# Antibody design against a DUF86 domain-containing protein

The target is a DUF86 domain-containing protein from Actinomycetota, possibly a single domain of it: MTDDRVRRRLEDLARFVDEAAYVVSKGRDAYLAATPEGALLRHAGERILIKIATVAEKLPEDFRAHHPTIDWAGLMRLNRLTARLDDRGSEDLTWRALSVRVPGLPSALGRQIA

Starting antibody Fv: VH: QVQLQESGPGLVKPSETLSLTCTVSGFSVSDHFLHWVRQAPGKGLEWLGVITGSGYTNYNTPFTSRLTISVDTSKNQFSLKLSSVTAADTAVYYCAREEKLYLDHWGQGTLVTVSS VL: EIVLTQSPDFQSVTPKEKVTITCRASQSVSKFLHWYQQKPDQSPKLLIKHATTLESGIPSRFSGSGSGTDFTLTINSLEAEDAATYYCQQGDIFPTTFGQGTKLEIK

Predicted starting complex, target first:
């Protein structure tokens, strides 16, 4: 993968981190609420997590090896937190990913995103 | 009827490479994170590492220089190689499937003894 | 690395009594703490996932509680078949870690 493709994926990642921050800004109670608004927030949050996981998988292996402090496997796990149909009560799982795991990514990547 | 089964030599000589295969049925190796965990005789559980369906790995810190986990999606298998073994690597080795952050299915385990 | 410390290491228990096992994490793992039972010469078996959710097929005498750093596995009305070693495991971040184990024996 060329440096240009890596840069574009990191720009996508930065955008997805910002989108997650917006969902989190609505608050945990709104996110978990059994309301139409809560459902929309959870749908958005889940899709954001899928996109982040996809970027982590598509980044080159040598790029990931140069950033060993990042939990790449944990980022790739985010798809599994969003599996539908069999996943009663998973809302707490996705909230933690959006509110704790995702905000740490810019710092963990150092200057690559910031 | 999810099943995982470890296979490989039960005896390995010091300094050689321990090699194990986990054969799975009832699910595809590409759909789950797949783990290796070991347990020395009379001791607790020790996590070795994980592989994703796409082949990305994460290894426990003490093993990063000696451990290789790989996946073969066409055979529905994943494997472990641990190089430069010593008597301290004698253990029962388990493969396990991850669901939502927990290990919902485990193989029956296979004892590997490191001895000359 | 997140260290999980179980208590007690060993407990000898009378049948039908209530048993409590604790697991303390060195930092928050939210609800991503899981409990496993391992009988002699068997592989570990998942009992409780996400701190409180009973795995399918596990008897209702088992329950889990806690969040963050302090977690408890409870066995109400212990049965002879519950003699085993119990492990907690955090699945929050890699490297995933296990507690040192708690061995239960029947008096």
């Amino acid at each position: 993968m060329t440096d240009d493709r890596v840069r574009r994926r990191l720009e996508d990642l930065a955008r997805f981190v910002d989108e997650a921050a917006y969902v989190v800004s609505k608050g945990r109670d709104a996110y978990l609420a059994a309301t139409p608004e809560g459902a929309l927030l959870r749908h958005a949050g889940e899709r954001i997590l899928i996109k982040i996981a996809t970027v982590a998988e598509k980044l080159p292996e040598d790029f990931r090896a140069h950033h060993p402090t990042i939990d790449w496997a944990g980022l790739m796990r985010l798809n599994r937190l969003t599996a539908r149909l069999d996943d009663r009560g998973s809302e707490d799982l996705t909230w933690r990913a959006l509110s704790v795991r995702v905000p740490g990514l810019p710092s963990a990547l150092g200057r690559q995103i910031a | 009827q999810v099943q995982l089964q470890e296979s490989g030599p039960g005896l390995v000589k010091p300094s050689e490479t321990l090699s194990l295969t986990c054969t799975v049925s009832g699910f595809s190796v590409s759909d789950h994170f797949l783990h290796w965990v070991r347990q020395a005789p009379g001791k607790g559980l020790e996590w070795l590492g994980v592989i994703t369906g796409s082949g990305y790995t994460n290894y426990n810190t003490p093993f990063t220089s000696r451990l290789t986990i790989s996946v073969d999606t066409s055979k529905n298998q994943f494997s472990l190689k641990l190089s430069s073994v010593t008597a301290a690597d004698t253990a029962v080795y388990y493969c396990a499937r991850e669901e939502k952050l927990y290990l919902d299915h485990w193989g029956q385990g296979t004892l590997v003894t490191v001895s000359s | 690395e997140i260290v999980l410390t179980q208590s007690p290491d060993f407990q000898s228990v009378t049948p039908k009594e209530k048993v409590t096992i604790t697991c303390r994490a060195s930092q928050s793992v939210s609800k991503f703490l899981h409990w496993y039972q391992q009988k002699p010469d068997q592989s570990p078996k998942l009992l409780i996932k996400h701190a409180t959710t009973l795995e399918s097929g596990i008897p209702s005498r088992f329950s889990g509680s806690g969040s963050g750093t302090d977690f408890t596995l409870t066995i109400n009305s212990l049965e002879a078949e519950d003699a085993a070693t119990y492990y907690c495991q955090q699945g929050d971040i890699f490297p995933t870690t296990f507690g040192q184990g708690t061995k239960l024996e029947i008096k």

None of these binders has been made or tested, so every structure and binding effect is a computed prediction.

## 1. H:D31Y

Heavy-chain residue H:D31, in CDR-H1, makes a backbone hydrogen bond with target R80 (each chain is numbered sequentially; L: marks the light chain, and target residues have no prefix). With H:D31Y, predicted binding deteriorates versus the starting design, which is kept. The variant has no reliable modelled pose, so poor accommodation of the bulky ring is only a guess.

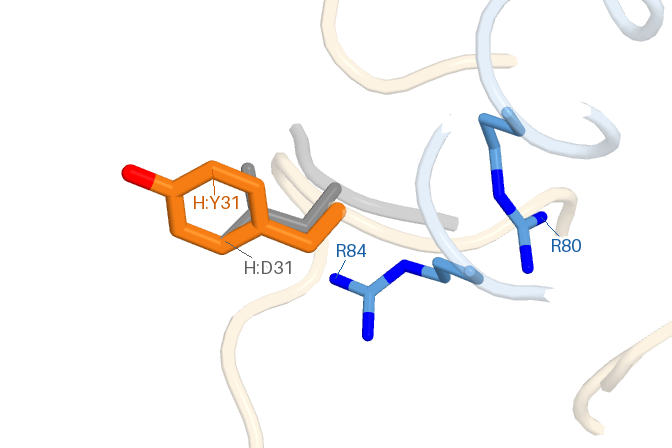
H:D31Y near target R80 and R84, with the old side chain in gray, the new one in orange and target residues in blue. In every panel, a dashed line is a polar contact in that particular model; the text follows the consensus of the predictions, so the two can differ.

## 2. L:S30R + L:D92P

L:S30 in CDR-L1 rests against R96, while L:D92 in CDR-L3 forms salt bridges with R96 and R101 and a backbone hydrogen bond with R101. Predicted affinity decreases relative to the best design so far, and the pair is dropped. Its placement is uncertain. Arginine might repel R96, or proline might distort the loop, but neither effect is isolated.

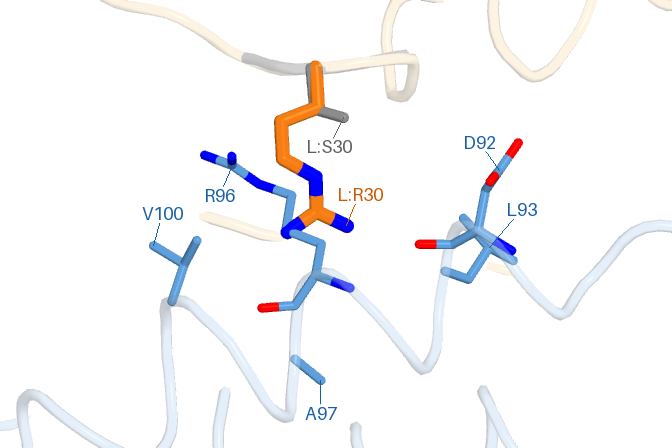
L:S30R, overlaid on the earlier design's pose, near target D92, L93 and R96.

## 3. L:K31N

L:K31 in CDR-L1 forms a salt bridge with target D92. The L:K31N variant is predicted to lose affinity and is discarded. Its contacts cannot be assigned with confidence, but a shorter, neutral side chain presumably gives up the charge pair without compensation.

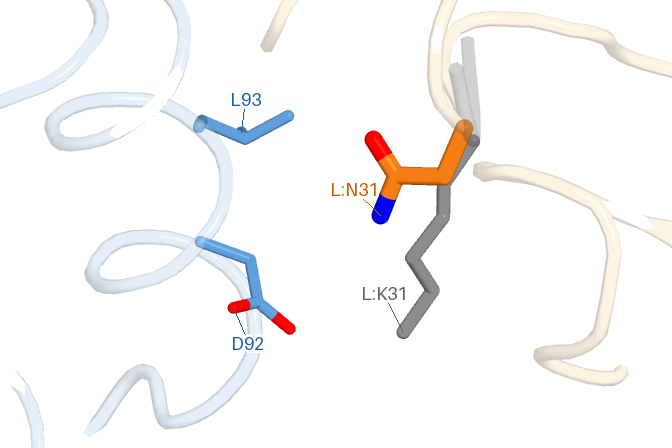
L:K31N beside target D92 and L93.

## 4. L:D92T

This step changes only L:D92, the acid paired with R96 and R101. With threonine there, computed binding weakens, so aspartate stays. No dependable pose emerges. A plausible reading is that threonine removes the charge and is too small to offer much packing in exchange.

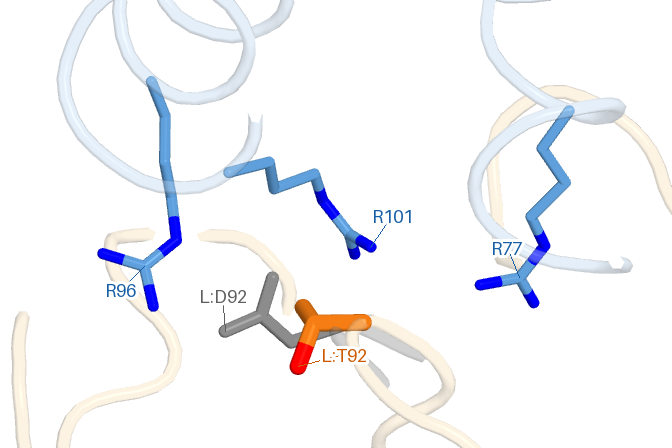
L:D92T, placed on the earlier design's pose, with target R77, R96 and R101.

## 5. H:Y56W + L:S28V

H:Y56 in CDR-H2 lies against R64, W72, A73 and M76, whereas L:S28 in CDR-L1 only grazes R96. Predicted affinity falls below that of the best design so far, and neither mutation is kept. The binding geometry is unresolved. Tryptophan may crowd its patch, although the valine could also be responsible.

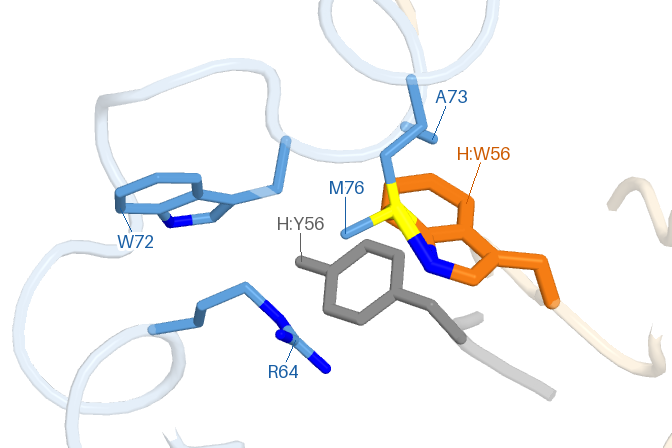
H:Y56W among target R64, W72, A73 and M76.

## 6. H:D31Y + L:G91N

Both original residues make backbone hydrogen bonds, H:D31 with R80 and L:G91, in CDR-L3, with R77. The double variant loses affinity in the prediction and is set aside. It has no trustworthy pose, and because H:D31Y is unfavorable alone, we learn little about replacing the glycine.

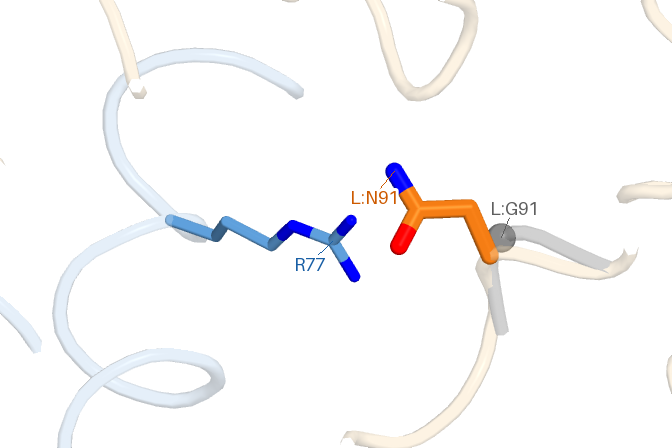
L:G91N, superimposed on the earlier design's pose, next to target R77.

## 7. H:D31S + L:K31I

Here the mutations affect H:D31, hydrogen bonded to R80, and L:K31, paired with target D92. Modelled binding deteriorates, leaving the starting design in place. The new contacts are uncertain. Isoleucine cannot form a salt bridge, which would fit step 3, but the serine may contribute too.

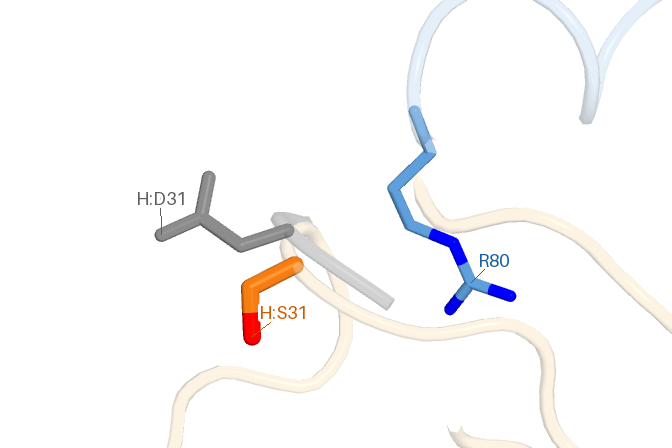
H:D31S near target R80.

## 8. H:Y56F

This mutation removes the hydroxyl from H:Y56, which contacts R64, W72, A73 and M76. Predicted affinity increases, and the variant becomes the best design so far.

Phenylalanine touches E57, R64, A73 and M76. Elsewhere, H:N58 gains a hydrogen bond to D71, H:L101 meets L93 and L:D92 packs against R96, while L:H50 leaves L93. The partly nonpolar patch around A73 and M76 probably suits a side chain without a polar tip.

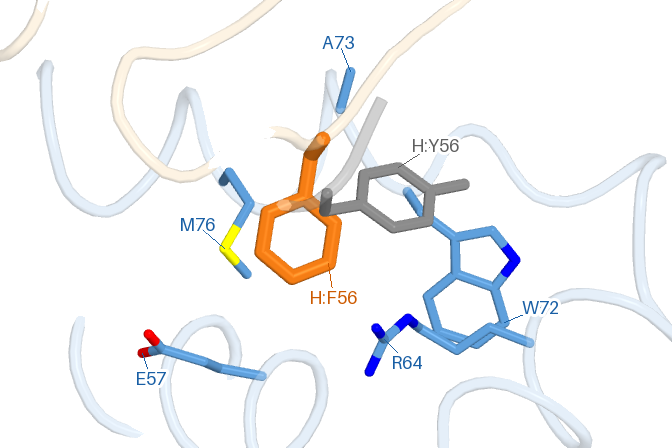
H:Y56F with target E57, R64, W72, A73 and M76.

## 9. H:D31N

H:D31, with its backbone hydrogen bond to R80, now becomes an amide of similar size. The H:D31N variant keeps its predicted affinity but is not adopted. The hydrogen bond persists, suggesting that shape and backbone position matter more here than negative charge.

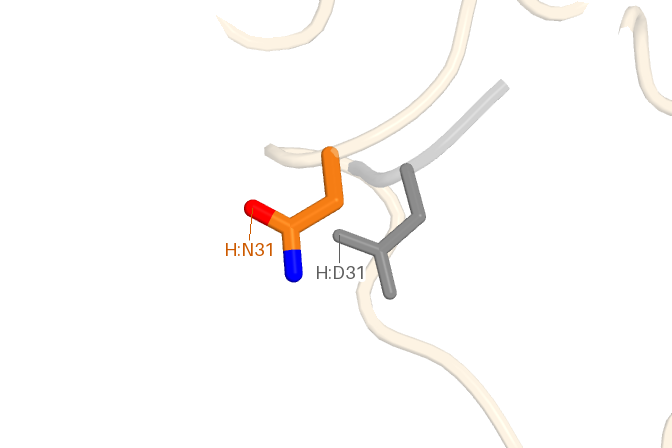
A close view of H:D31N.

## 10. H:E98D

H:E98 in CDR-H3 forms a salt bridge with R77, and aspartate offers the same charge on a shorter side chain. With H:E98D, predicted binding deteriorates sharply, so glutamate is retained. The variant cannot be placed reliably, but the likely issue is reach: a salt bridge depends on distance as well as charge.

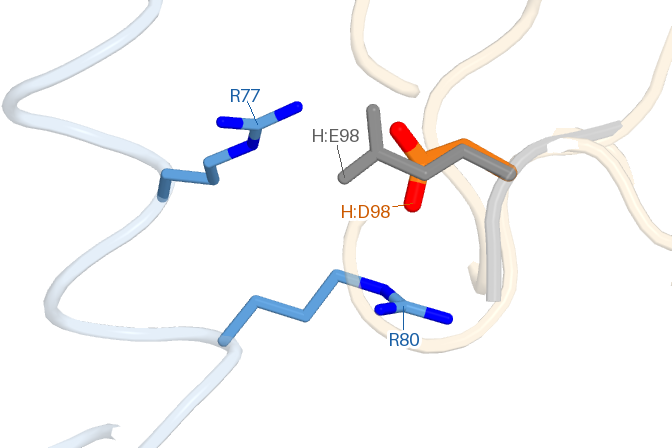
H:E98D, overlaid on the earlier design's pose, with target R77 and R80.

## 11. L:D92Y

L:D92 now has backbone hydrogen bonds with R77 and R101, packing against R96, and salt bridges to R96 and R101. With tyrosine, computed affinity roughly matches the best design so far, which stays unchanged.

Tyrosine lies against L93 and R96, and L:I93 also reaches R96. L:S30 trades its R96 contact for a hydrogen bond to target D92, while L:K31 loses its packing and salt bridge there. The new contacts apparently offset the lost charge pairs, as threonine in step 4 may be unable to do.

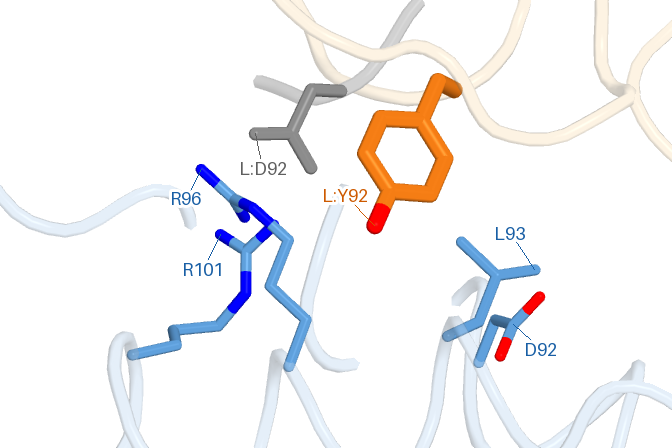
L:D92Y beside target D92, L93, R96 and R101.

## 12. H:F33I + H:K100F

H:F33 in CDR-H1 covers M76, R77 and R80. H:K100 in CDR-H3 forms a salt bridge with D87 and touches L93. This variant is predicted to lose a great deal of affinity and is rejected. No credible pose is available. Losing the ring at H:F33, the charge at H:K100, or both could explain the drop.

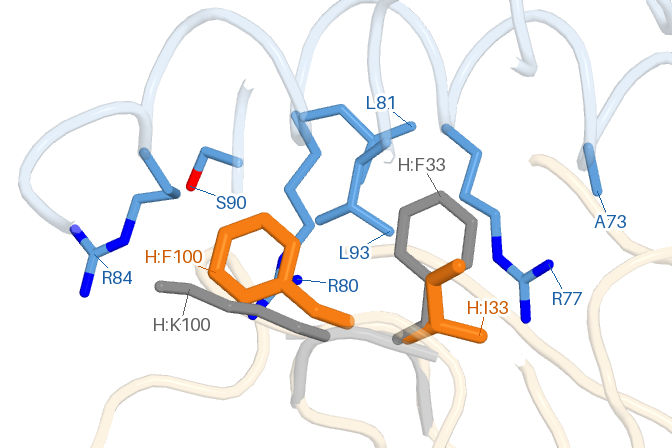
H:F33I + H:K100F, placed on the earlier design's pose, with target residues including R77, R80 and L93.

## 13. H:F56I

H:F56 contacts E57, R64, A73 and M76, and isoleucine replaces its ring with a branched aliphatic group. With H:F56I, predicted binding improves over the best design so far, and the mutation is carried forward.

Isoleucine sits against R64, W72, A73 and M76. H:K100 gains contact with R84, and L:D92 loses its packing against R96. Aromaticity seems unnecessary here, and a compact hydrophobic group may fit more closely beside W72.

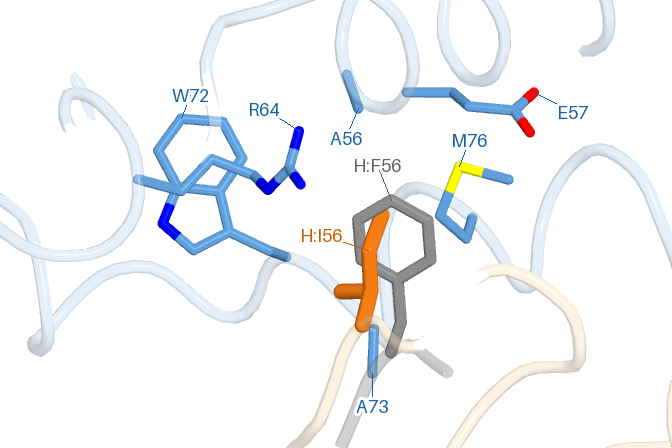
H:F56I among target residues including R64, W72, A73 and M76.

## 14. H:T57Q

H:T57 in CDR-H2 makes only glancing contact with A73. With glutamine, expected affinity is about level with the best design so far, and threonine stays. The new side chain is equally marginal to the interface, which probably explains the indifference.

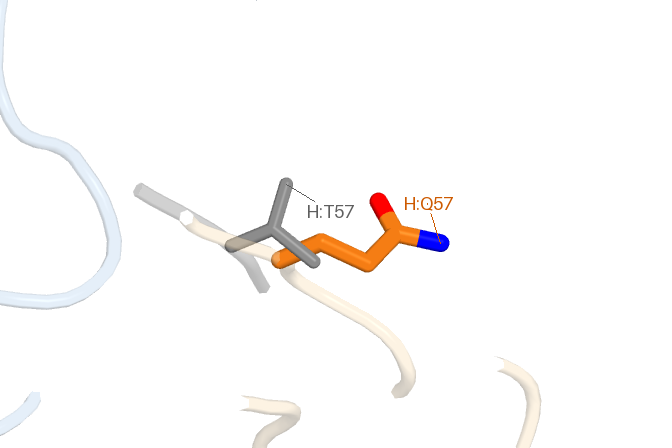
A close view of H:T57Q.

## 15. H:T52S + H:L101F

H:T52 in CDR-H2 touches A73, and H:L101 in CDR-H3 lies against R77 and L81. The variant gains greatly in predicted affinity and becomes the best design so far.

H:F101 keeps the leucine's contacts and adds L78, while H:S52 only brushes M76. H:F33 gains A73, L:F32 gains L81, and L:S28 forms a backbone hydrogen bond with R96. Target R84 loses its salt bridge with H:E99 and its contact with H:K100. The ring may fill the leucine-lined surface better, and serine may let H:F33 settle, but neither mutation can be credited alone.

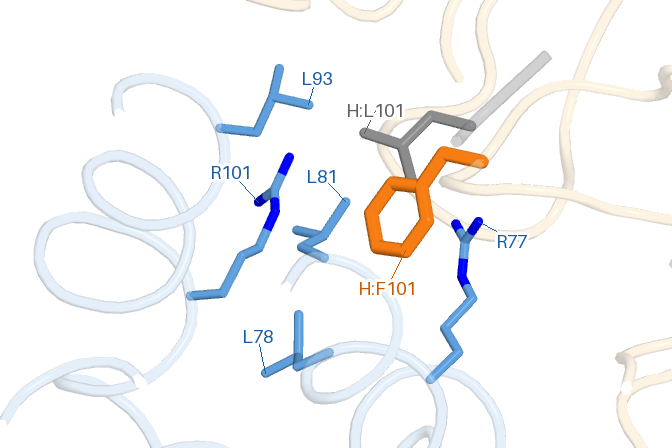
H:L101F with target R77, L78, L81, L93 and R101.

## 16. H:G55S

H:G55 in CDR-H2 has no persistent contact with the target. With H:G55S, modelled binding holds steady, and the mutation is not retained. Serine finds no lasting partner either, so the loop seems simply to tolerate it.

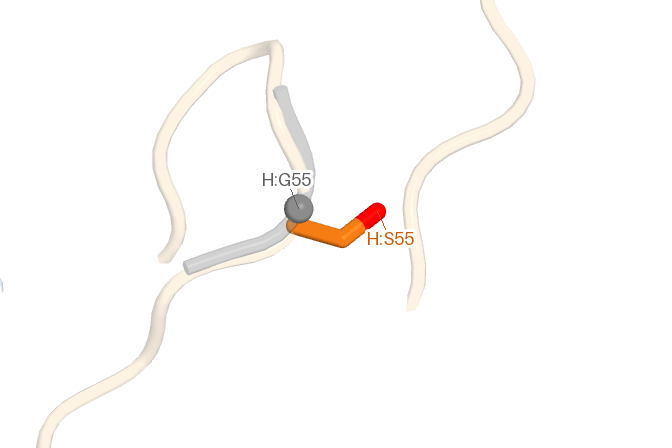
A close view of H:G55S.

## 17. H:I56D

H:I56 rests against R64, W72, A73 and M76, and this mutation puts an acid in its place. Predicted affinity decreases steeply relative to the best design so far, so isoleucine remains.

Aspartate forms a salt bridge with R64 and still touches A73 and M76, but not W72. The hydrogen bond from H:S54 to E57 and the salt bridge from L:K31 to target D92 also disappear. The new charge pair probably cannot repay the lost contacts and the cost of stripping water from a carboxylate.

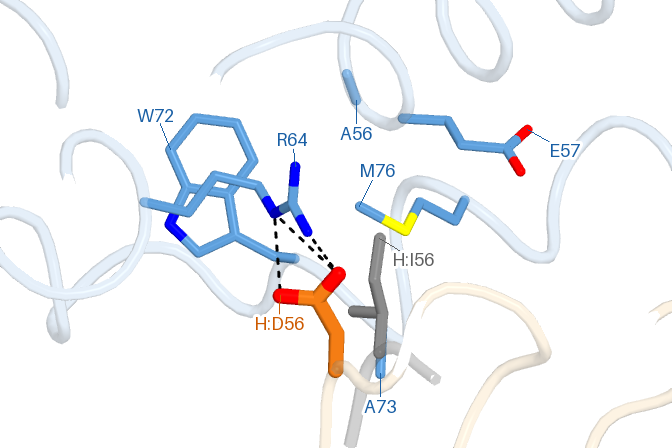
H:I56D with target residues including E57, R64, W72 and M76.

## What the predictions favor

The best design overall comes from step 15. It carries H:T52S + H:Y56I + H:L101F relative to the start and is predicted to bind far better, with a confidently modelled interface.

Final sequence: VH: QVQLQESGPGLVKPSETLSLTCTVSGFSVSDHFLHWVRQAPGKGLEWLGVISGSGITNYNTPFTSRLTISVDTSKNQFSLKLSSVTAADTAVYYCAREEKFYLDHWGQGTLVTVSS VL: EIVLTQSPDFQSVTPKEKVTITCRASQSVSKFLHWYQQKPDQSPKLLIKHATTLESGIPSRFSGSGSGTDFTLTINSLEAEDAATYYCQQGDIFPTTFGQGTKLEIK

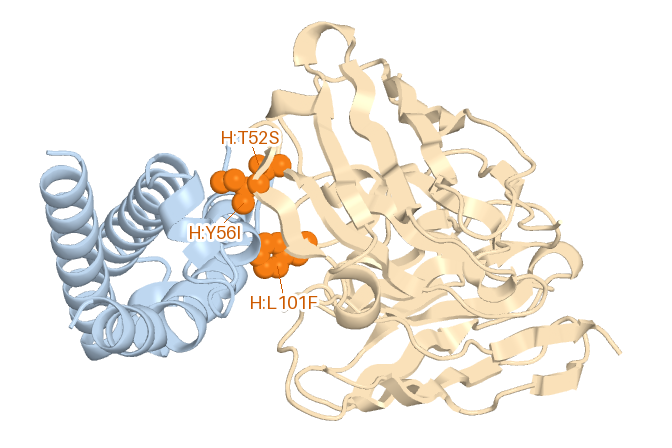
The whole final complex, with the target in pale blue, the binder in pale orange and side chains that differ from the start as orange spheres.

The predictions favor hydrophobic packing against the target's helices. Isoleucine is the best residue tried at H:56, facing W72, A73 and M76. Phenylalanine at H:101, favored together with serine at H:52, reaches L78 and L81. The rings of H:F33, L:F32 and L:F94 extend this packing.

Charged partners complete the modelled interface: H:E98 with R77, H:K100 with D87, L:K31 with target D92, and L:D92 with R96 and R101. Tyrosine is a comparable alternative at L:92, as is asparagine at H:31, while the mutations tried at H:55 and H:57 change little.

The predictions argue most strongly against shortening H:E98, placing aspartate at H:56, and combining H:F33I with H:K100F. They also disfavor tyrosine at H:31, asparagine at L:31 and threonine at L:92.